# A nanobody against a bacterial cytoplasmic protein

The surface this nanobody covers is mostly loop, with some helix alongside, and it mixes acidic side chains with hydrophobic and aromatic ones. It belongs to a bacterial cytoplasmic protein, possibly just one domain of it. Every structure and binding outcome here comes from computation, with nothing measured.

Target sequence: MEIKKASEYSIYNMAELANSILAGCYYCKSIFNASEIKETTDDGKTALCPKCGIDSVLPESSPFQLNSETLTALNKFWF

Starting nanobody: DVQLVESGGGLVQPGGSLRLSCAASESIFSISRLAWYRQGPGEQRELVAVIYSSGRTVYADSVKGRFTISRDNAKNMVYLLMSNLRPEDTAVYYCNRLANGPWGQGTQVTVSS

Co-folded model of the target and the binder:
Amino acid sequence: MEIKKASEYSIYNMAELANSILAGCYYCKSIFNASEIKETTDDGKTALCPKCGIDSVLPESSPFQLNSETLTALNKFWF
Amino acid sequence: DVQLVESGGGLVQPGGSLRLSCAASESIFSISRLAWYRQGPGEQRELVAVIYSSGRTVYADSVKGRFTISRDNAKNMVYLLMSNLRPEDTAVYYCNRLANGPWGQGTQVTVSS
Repeated sequence: MEIKKASEYSIYNMAELANSILAGCYYCKSIFNASEIKETTDDGKTALCPKCGIDSVLPESSPFQLNSETLTALNKFWF
Repeated sequence: DVQLVESGGGLVQPGGSLRLSCAASESIFSISRLAWYRQGPGEQRELVAVIYSSGRTVYADSVKGRFTISRDNAKNMVYLLMSNLRPEDTAVYYCNRLANGPWGQGTQVTVSS
């Protein structure tokens, strides 16, 4: 999966996250329960990471695997 | 397509302060996030600070307590107030809205005695 496409899955993602158990942030590289998400942007449509506040949250259903290697590669490209 | 132009860099002594400016070609009021990045000599570009349209801010750990990001909607400006500058803060600073690029020329900050 192309690293540059990650933002397609980290914006406007609240509907997908409502149906997800796990999520991951590619800024702080945390993996957490989607239920921990409390803050949003884009009129409630985009999640902010509950650990660091950056809108770089991937649902588990995205094409990107939620593991340290993948989140680190995404972090290096985006941040 | 919003254009962002950085300015305000310069040479400053350690412990000094600078304010960087980012001028937008259009209203920034509705832009979801605006950010400052920096790239030191031979280093990868790194996020420095983000400000969201809600006013929420996030800072890299290396600059927390020393840098402040702000926005002035009336002037279509984003600012980075840098205090207690260190030689490690030497970098080209870039303003960007959302994506990884396109990047402007940036503004050079050099912290040296």

Residues are numbered sequentially along each chain, without an antibody numbering scheme. Each step edits the current lead, the best design so far, and is compared with it.

## Polar contacts of the three CDRs

Is binding gained or reduced with R33Y? Reduced, the prediction says. In CDR1, R33 packs against target D55 and forms a salt bridge with it. The tyrosine variant has no reliable pose, so its contacts are unknown, but losing the charged partner of D55 is a plausible cause.

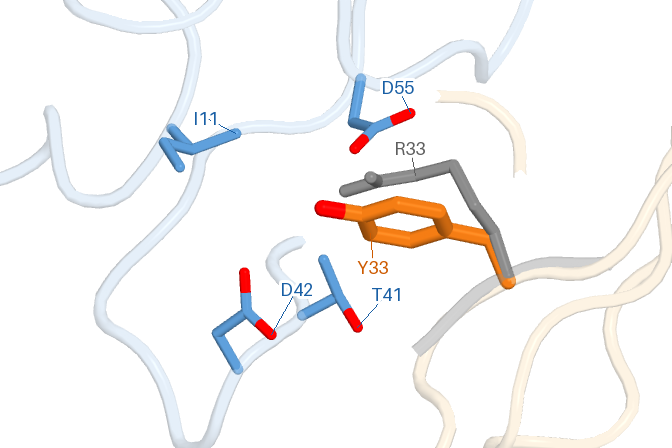
R33Y, overlaid on the earlier pose near target I11, T41, D42 and D55, with the old side chain gray, the new one orange and target residues blue. Here and below, any dashes link polar atoms that lie close in one sampled model; some don't hold up in repeat predictions, and the text doesn't count them.

What's the verdict on R56I? Unfavourable, with weaker predicted binding. R56 in CDR2 lies against target E39 and pairs with its charge. Isoleucine offers a carboxylate no polar partner, which may matter, though this variant cannot be placed with confidence.

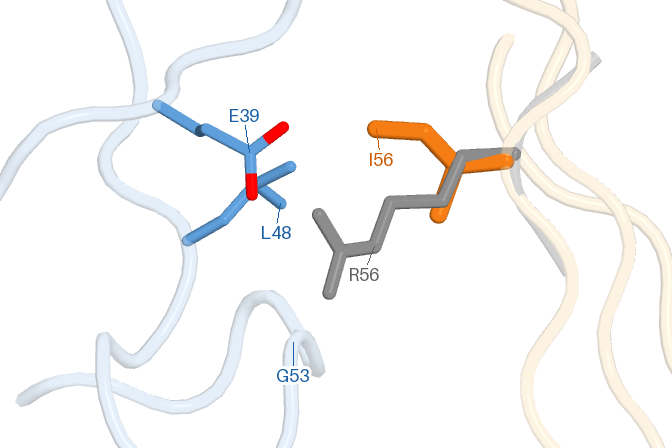
R56I, overlaid on the earlier pose near target E39, L48 and G53.

Does N100L leave the target bound more firmly than the current lead does? No, less firmly in the model. N100 in CDR3 rests on target F77 and W78 and hydrogen-bonds to the F77 backbone. Leucine is similar in size but its side chain cannot make that bond, and no dependable pose emerges.

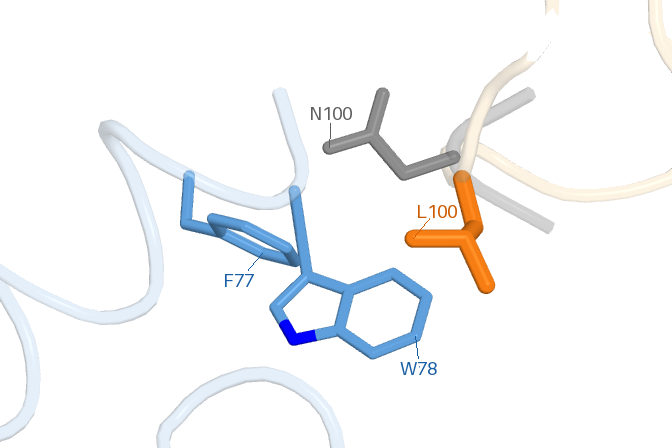
N100L beside target F77 and W78.

## Around target D55

What happens to binding if we go with L98R? It is predicted to improve. L98 in CDR3 has no consistent contact with the target, whereas arginine packs on target I11 and forms a salt bridge with D55. Binder R33 stops packing on D55 but keeps its own salt bridge. A long, positive side chain seems to suit this mix of hydrophobic and acidic neighbours, and L98R is carried forward.

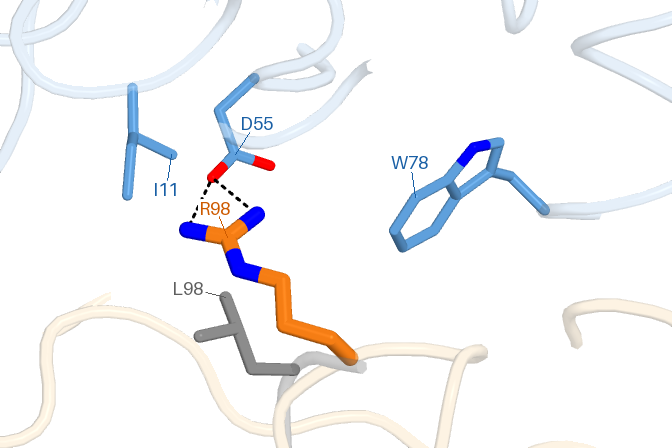
L98R with target I11, D55 and W78.

If we make R33Y on this lead, do we lose affinity? No, the model has us gaining it. The salt bridge to target D55 becomes a hydrogen bond, and the ring packs on L48, I54 and D55. The pose shifts: framework Y37 meets target I54 and F79, binder L47 leaves F79, and binder S32 trades its bond to target D42 for packing on T41.

The same edit weakened predicted binding before L98R. The likely difference is that R98 now supplies the charge for target D55, freeing position 33 to cover hydrophobic surface. R33Y joins the lead.

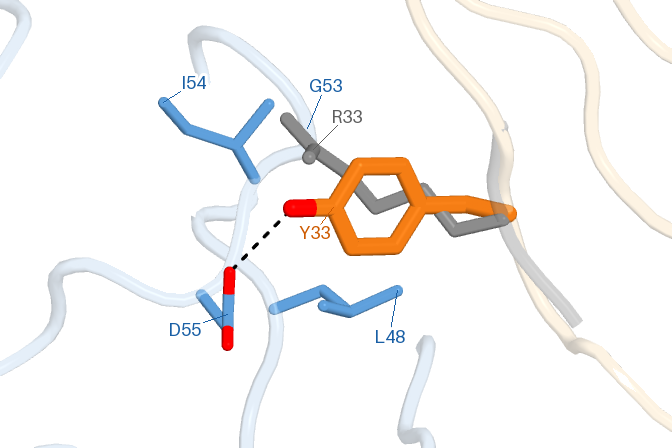
R33Y, with the old binder overlaid on the new pose, near target L48, G53, I54 and D55.

Is binding gained or reduced with N100R? Sharply reduced, by prediction. In the current lead, N100 packs on target S7 and W78 and hydrogen-bonds to S10 and Y26. Arginine may be too long for this spot, but the variant's pose is too uncertain to tell.

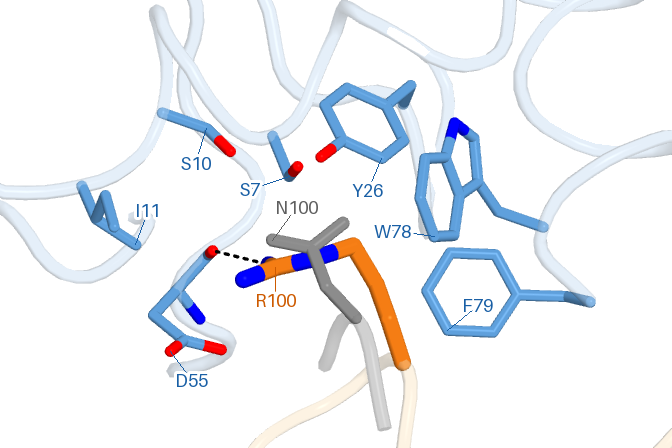
N100R among target S7, S10, I11, Y26, D55, W78 and F79.

What's the verdict on A99R? Very unfavourable, with much weaker computed binding. A99 in CDR3 sits against target D55 and F79 and bonds to D55 through its backbone. Arginine loses D55 and lies on W78 and F79 as the pose moves. Binder Y52 gains bonds to target D55, but Y33 comes off target L48 and I54. The close fit probably needs a small residue.

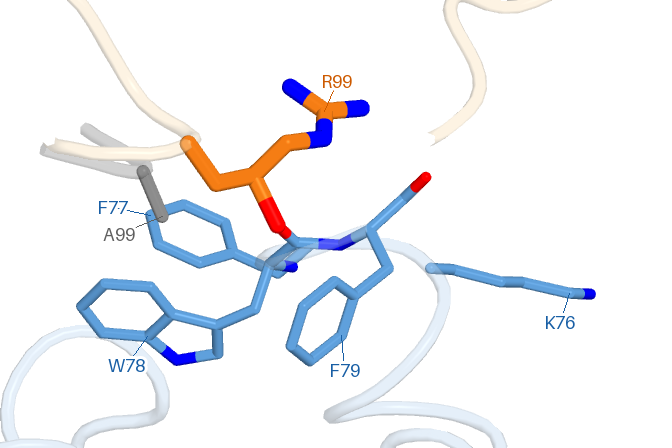
A99R, with the old binder overlaid on the new pose, near target K76, F77, W78 and F79.

## CDR2 and target E39

Is the target held more firmly with Y52K? No, less firmly, as modelled. Y52 packs on target E39 and L48, while lysine keeps only a salt bridge to E39. In the framework, Y37 loses target I54 and L47 loses target C52. An ion pair apparently cannot replace the ring's packing.

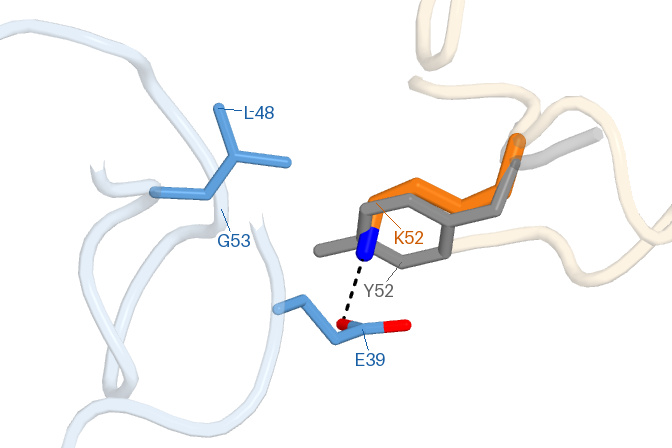
Y52K near target E39, L48 and G53.

What happens to binding if we go with R56Q? It improves in the prediction. The salt bridge to target E39 disappears and glutamine only grazes that residue, while binder Y33 gains packing on target T41. These contacts do not clearly explain the gain. Given the result for isoleucine on the starting design, polarity may count for more here than charge. R56Q is kept.

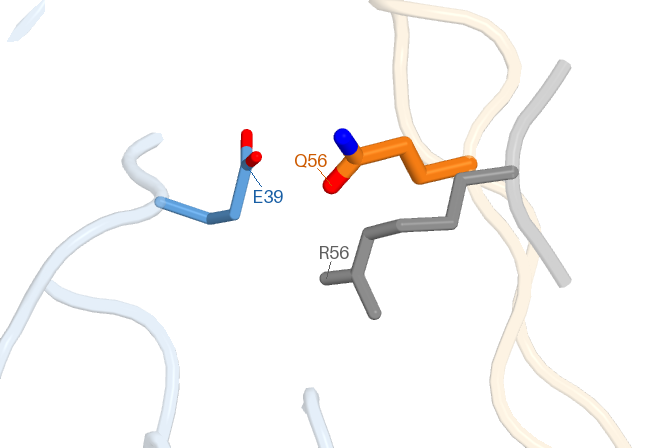
R56Q beside target E39.

## CDR3 and target W78

If we make N100P, do we lose affinity? Yes, predicted affinity falls steeply. N100 packs on target S7 and W78 and bonds to Y26, whereas proline lies on F77 and W78 without that bond. The binder resettles, gaining contacts from S32 to target D42 and from Y52 to target D55, but Y33 loses target T41, L48 and I54. Proline's rigid backbone and missing amide may both contribute.

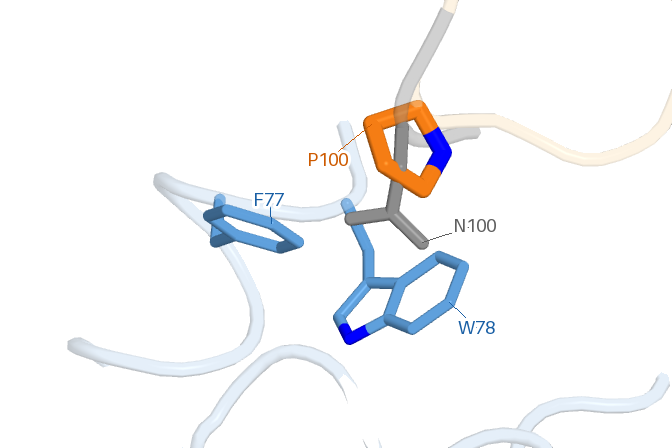
N100P, with the old binder overlaid on the new pose, near target F77 and W78.

Is binding gained or reduced with A99R, now that the lead carries Q56? Greatly reduced in the model, as before. Alanine's backbone bond to target D55 and its packing on D55 and F79 give way to contact with W78 alone. The pose shifts and binder Y33 leaves target T41, L48 and I54, again suggesting too little room.

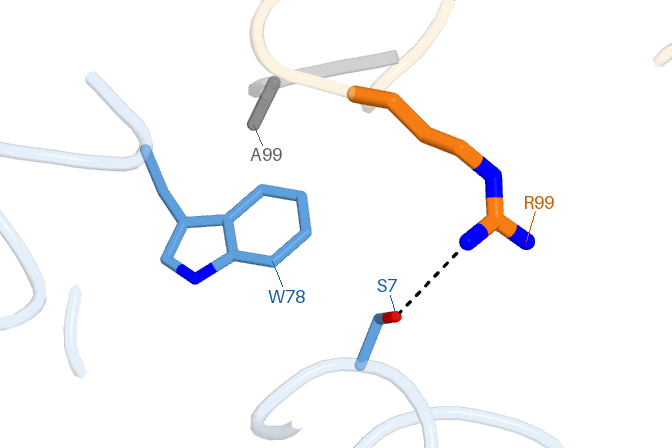
A99R, with the old binder overlaid on the new pose, near target S7 and W78.

What's the verdict on N100Q? Strongly unfavourable, with far weaker predicted binding. Glutamine keeps asparagine's contacts with target S7, W78 and Y26, and adds packing on I11 and hydrogen bonds to S10 and the D55 backbone. The contacts do not account for the loss, and they show that touching more residues need not make a better design.

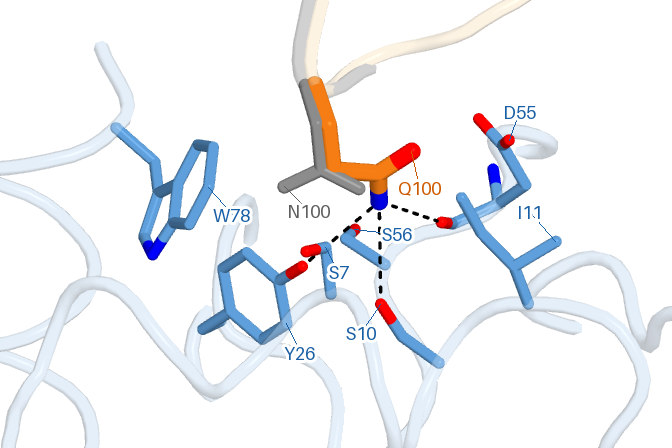
N100Q among target S7, S10, I11, Y26, D55, S56 and W78.

## CDR2 and CDR1 along the target's loops

Does Y52R give a firmer hold on the target than the current lead has? No, the modelled hold is much looser. Tyrosine's packing on target E39, L48 and G53 is exchanged for a salt bridge to E39. Framework Q44 gains target K76, but binder Y33, Y37 and L47 lose target T41, I54 and C52, respectively. As with lysine, charge seems a poor substitute for the ring.

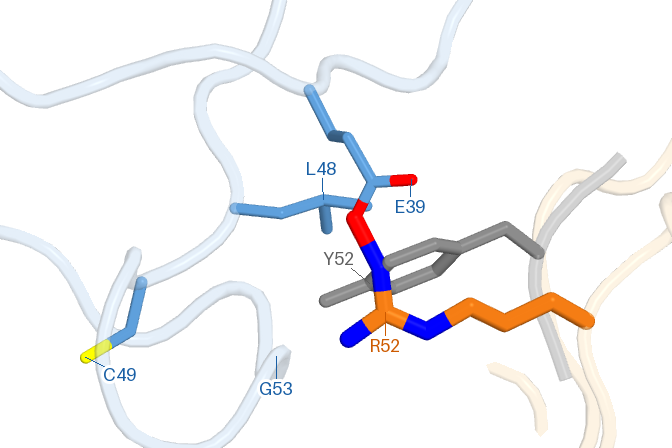
Y52R near target E39, L48, C49 and G53.

What happens to binding if we go with S54E? It is predicted to get much weaker. Binder S54 in CDR2 just brushes target E39, and glutamate finds no lasting contact. Binder Y37 also loses target I54. Repulsion is a reasonable guess, since this stretch of the target carries E39, D42 and D43.

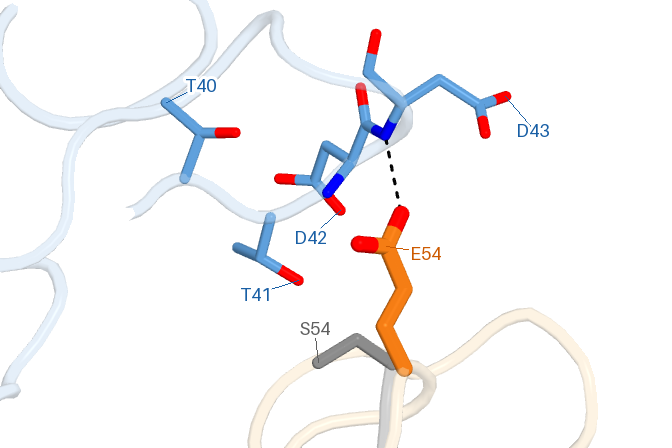
S54E, with the old binder overlaid on the new pose, near target T40, T41, D42 and D43.

If we make V50P, do we lose affinity? Yes, computed affinity falls. V50 in CDR2 packs on target G53, while proline only skims C52 and G53. Binder S32 gains a bond to target T41, but Y33 loses its packing and hydrogen bond with target D55. Proline may distort the strand that supports these neighbours.

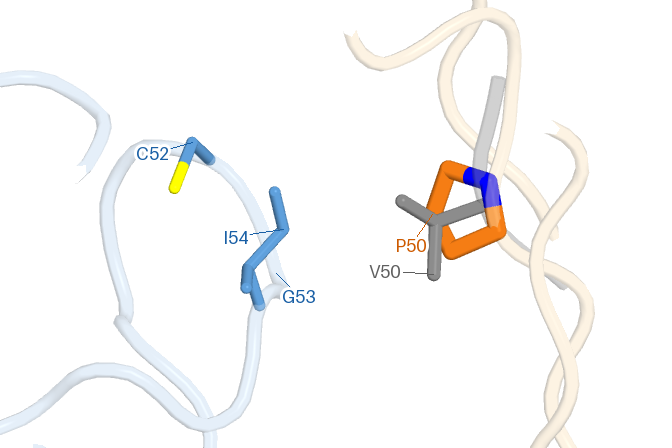
V50P near target C52, G53 and I54.

Is binding gained or reduced with Y33G? Heavily reduced, according to the model. Y33 packs on target T41, L48, I54 and D55 and bonds to D55, and glycine keeps none of this. In the shifted pose, binder V50 and Y52 find new contacts, but Y37 loses target I54 and Q44 loses its bonds to target N75. The ring appears to anchor the wider interface.

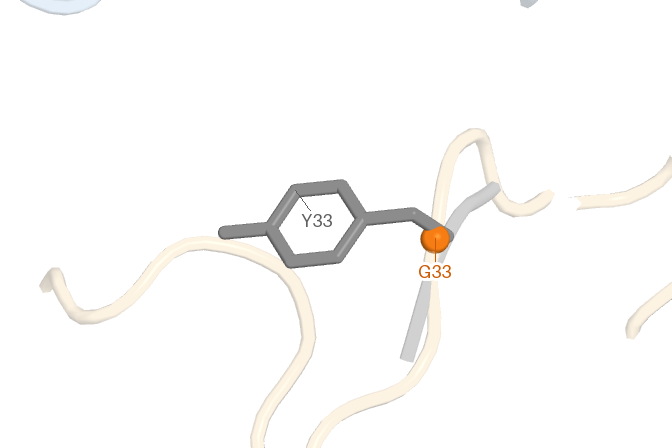
Y33G, with the old binder overlaid on the new pose and no target residue close enough to draw.

## What this target wants

The best design combines L98R, R33Y and R56Q. It is predicted to bind far better than the start, with a confidently modelled interface.

Final sequence: DVQLVESGGGLVQPGGSLRLSCAASESIFSISYLAWYRQGPGEQRELVAVIYSSGQTVYADSVKGRFTISRDNAKNMVYLLMSNLRPEDTAVYYCNRRANGPWGQGTQVTVSS

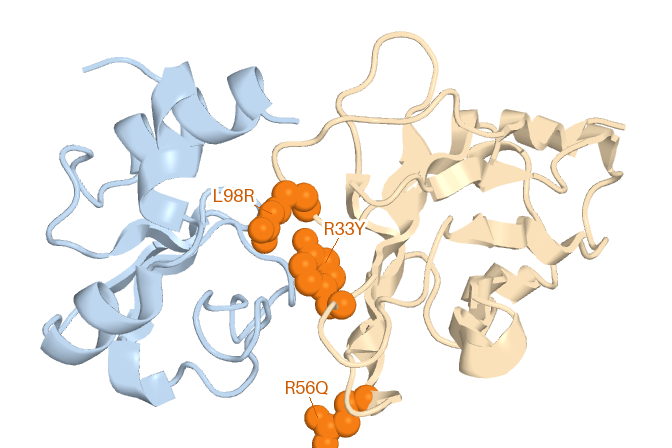
The final complex, with the target pale blue, the binder pale orange and side chains that differ from the start as orange spheres.

The predictions favor a binder built around target D55 and the nearby L48 and I54. Arginine at binder position 98 pairs with target D55 and, in the final model, D42. With that charge in place, tyrosine is preferred at 33 for both packing and hydrogen bonding.

In CDR3, the models favor small alanine at 99 and asparagine at 100, which outperforms every replacement tried. In CDR2, they favor valine at 50, tyrosine at 52, serine at 54 and neutral, polar glutamine at 56. The unedited framework also contributes, with Y37, Q44, R45 and L47 together engaging target Y27, C52, I54, N75 and F79.

The predictions argue against bulk at 99, proline at 50 or 100, glutamate at 54, removing the ring at 33, and trading the ring at 52 for a salt bridge to target E39.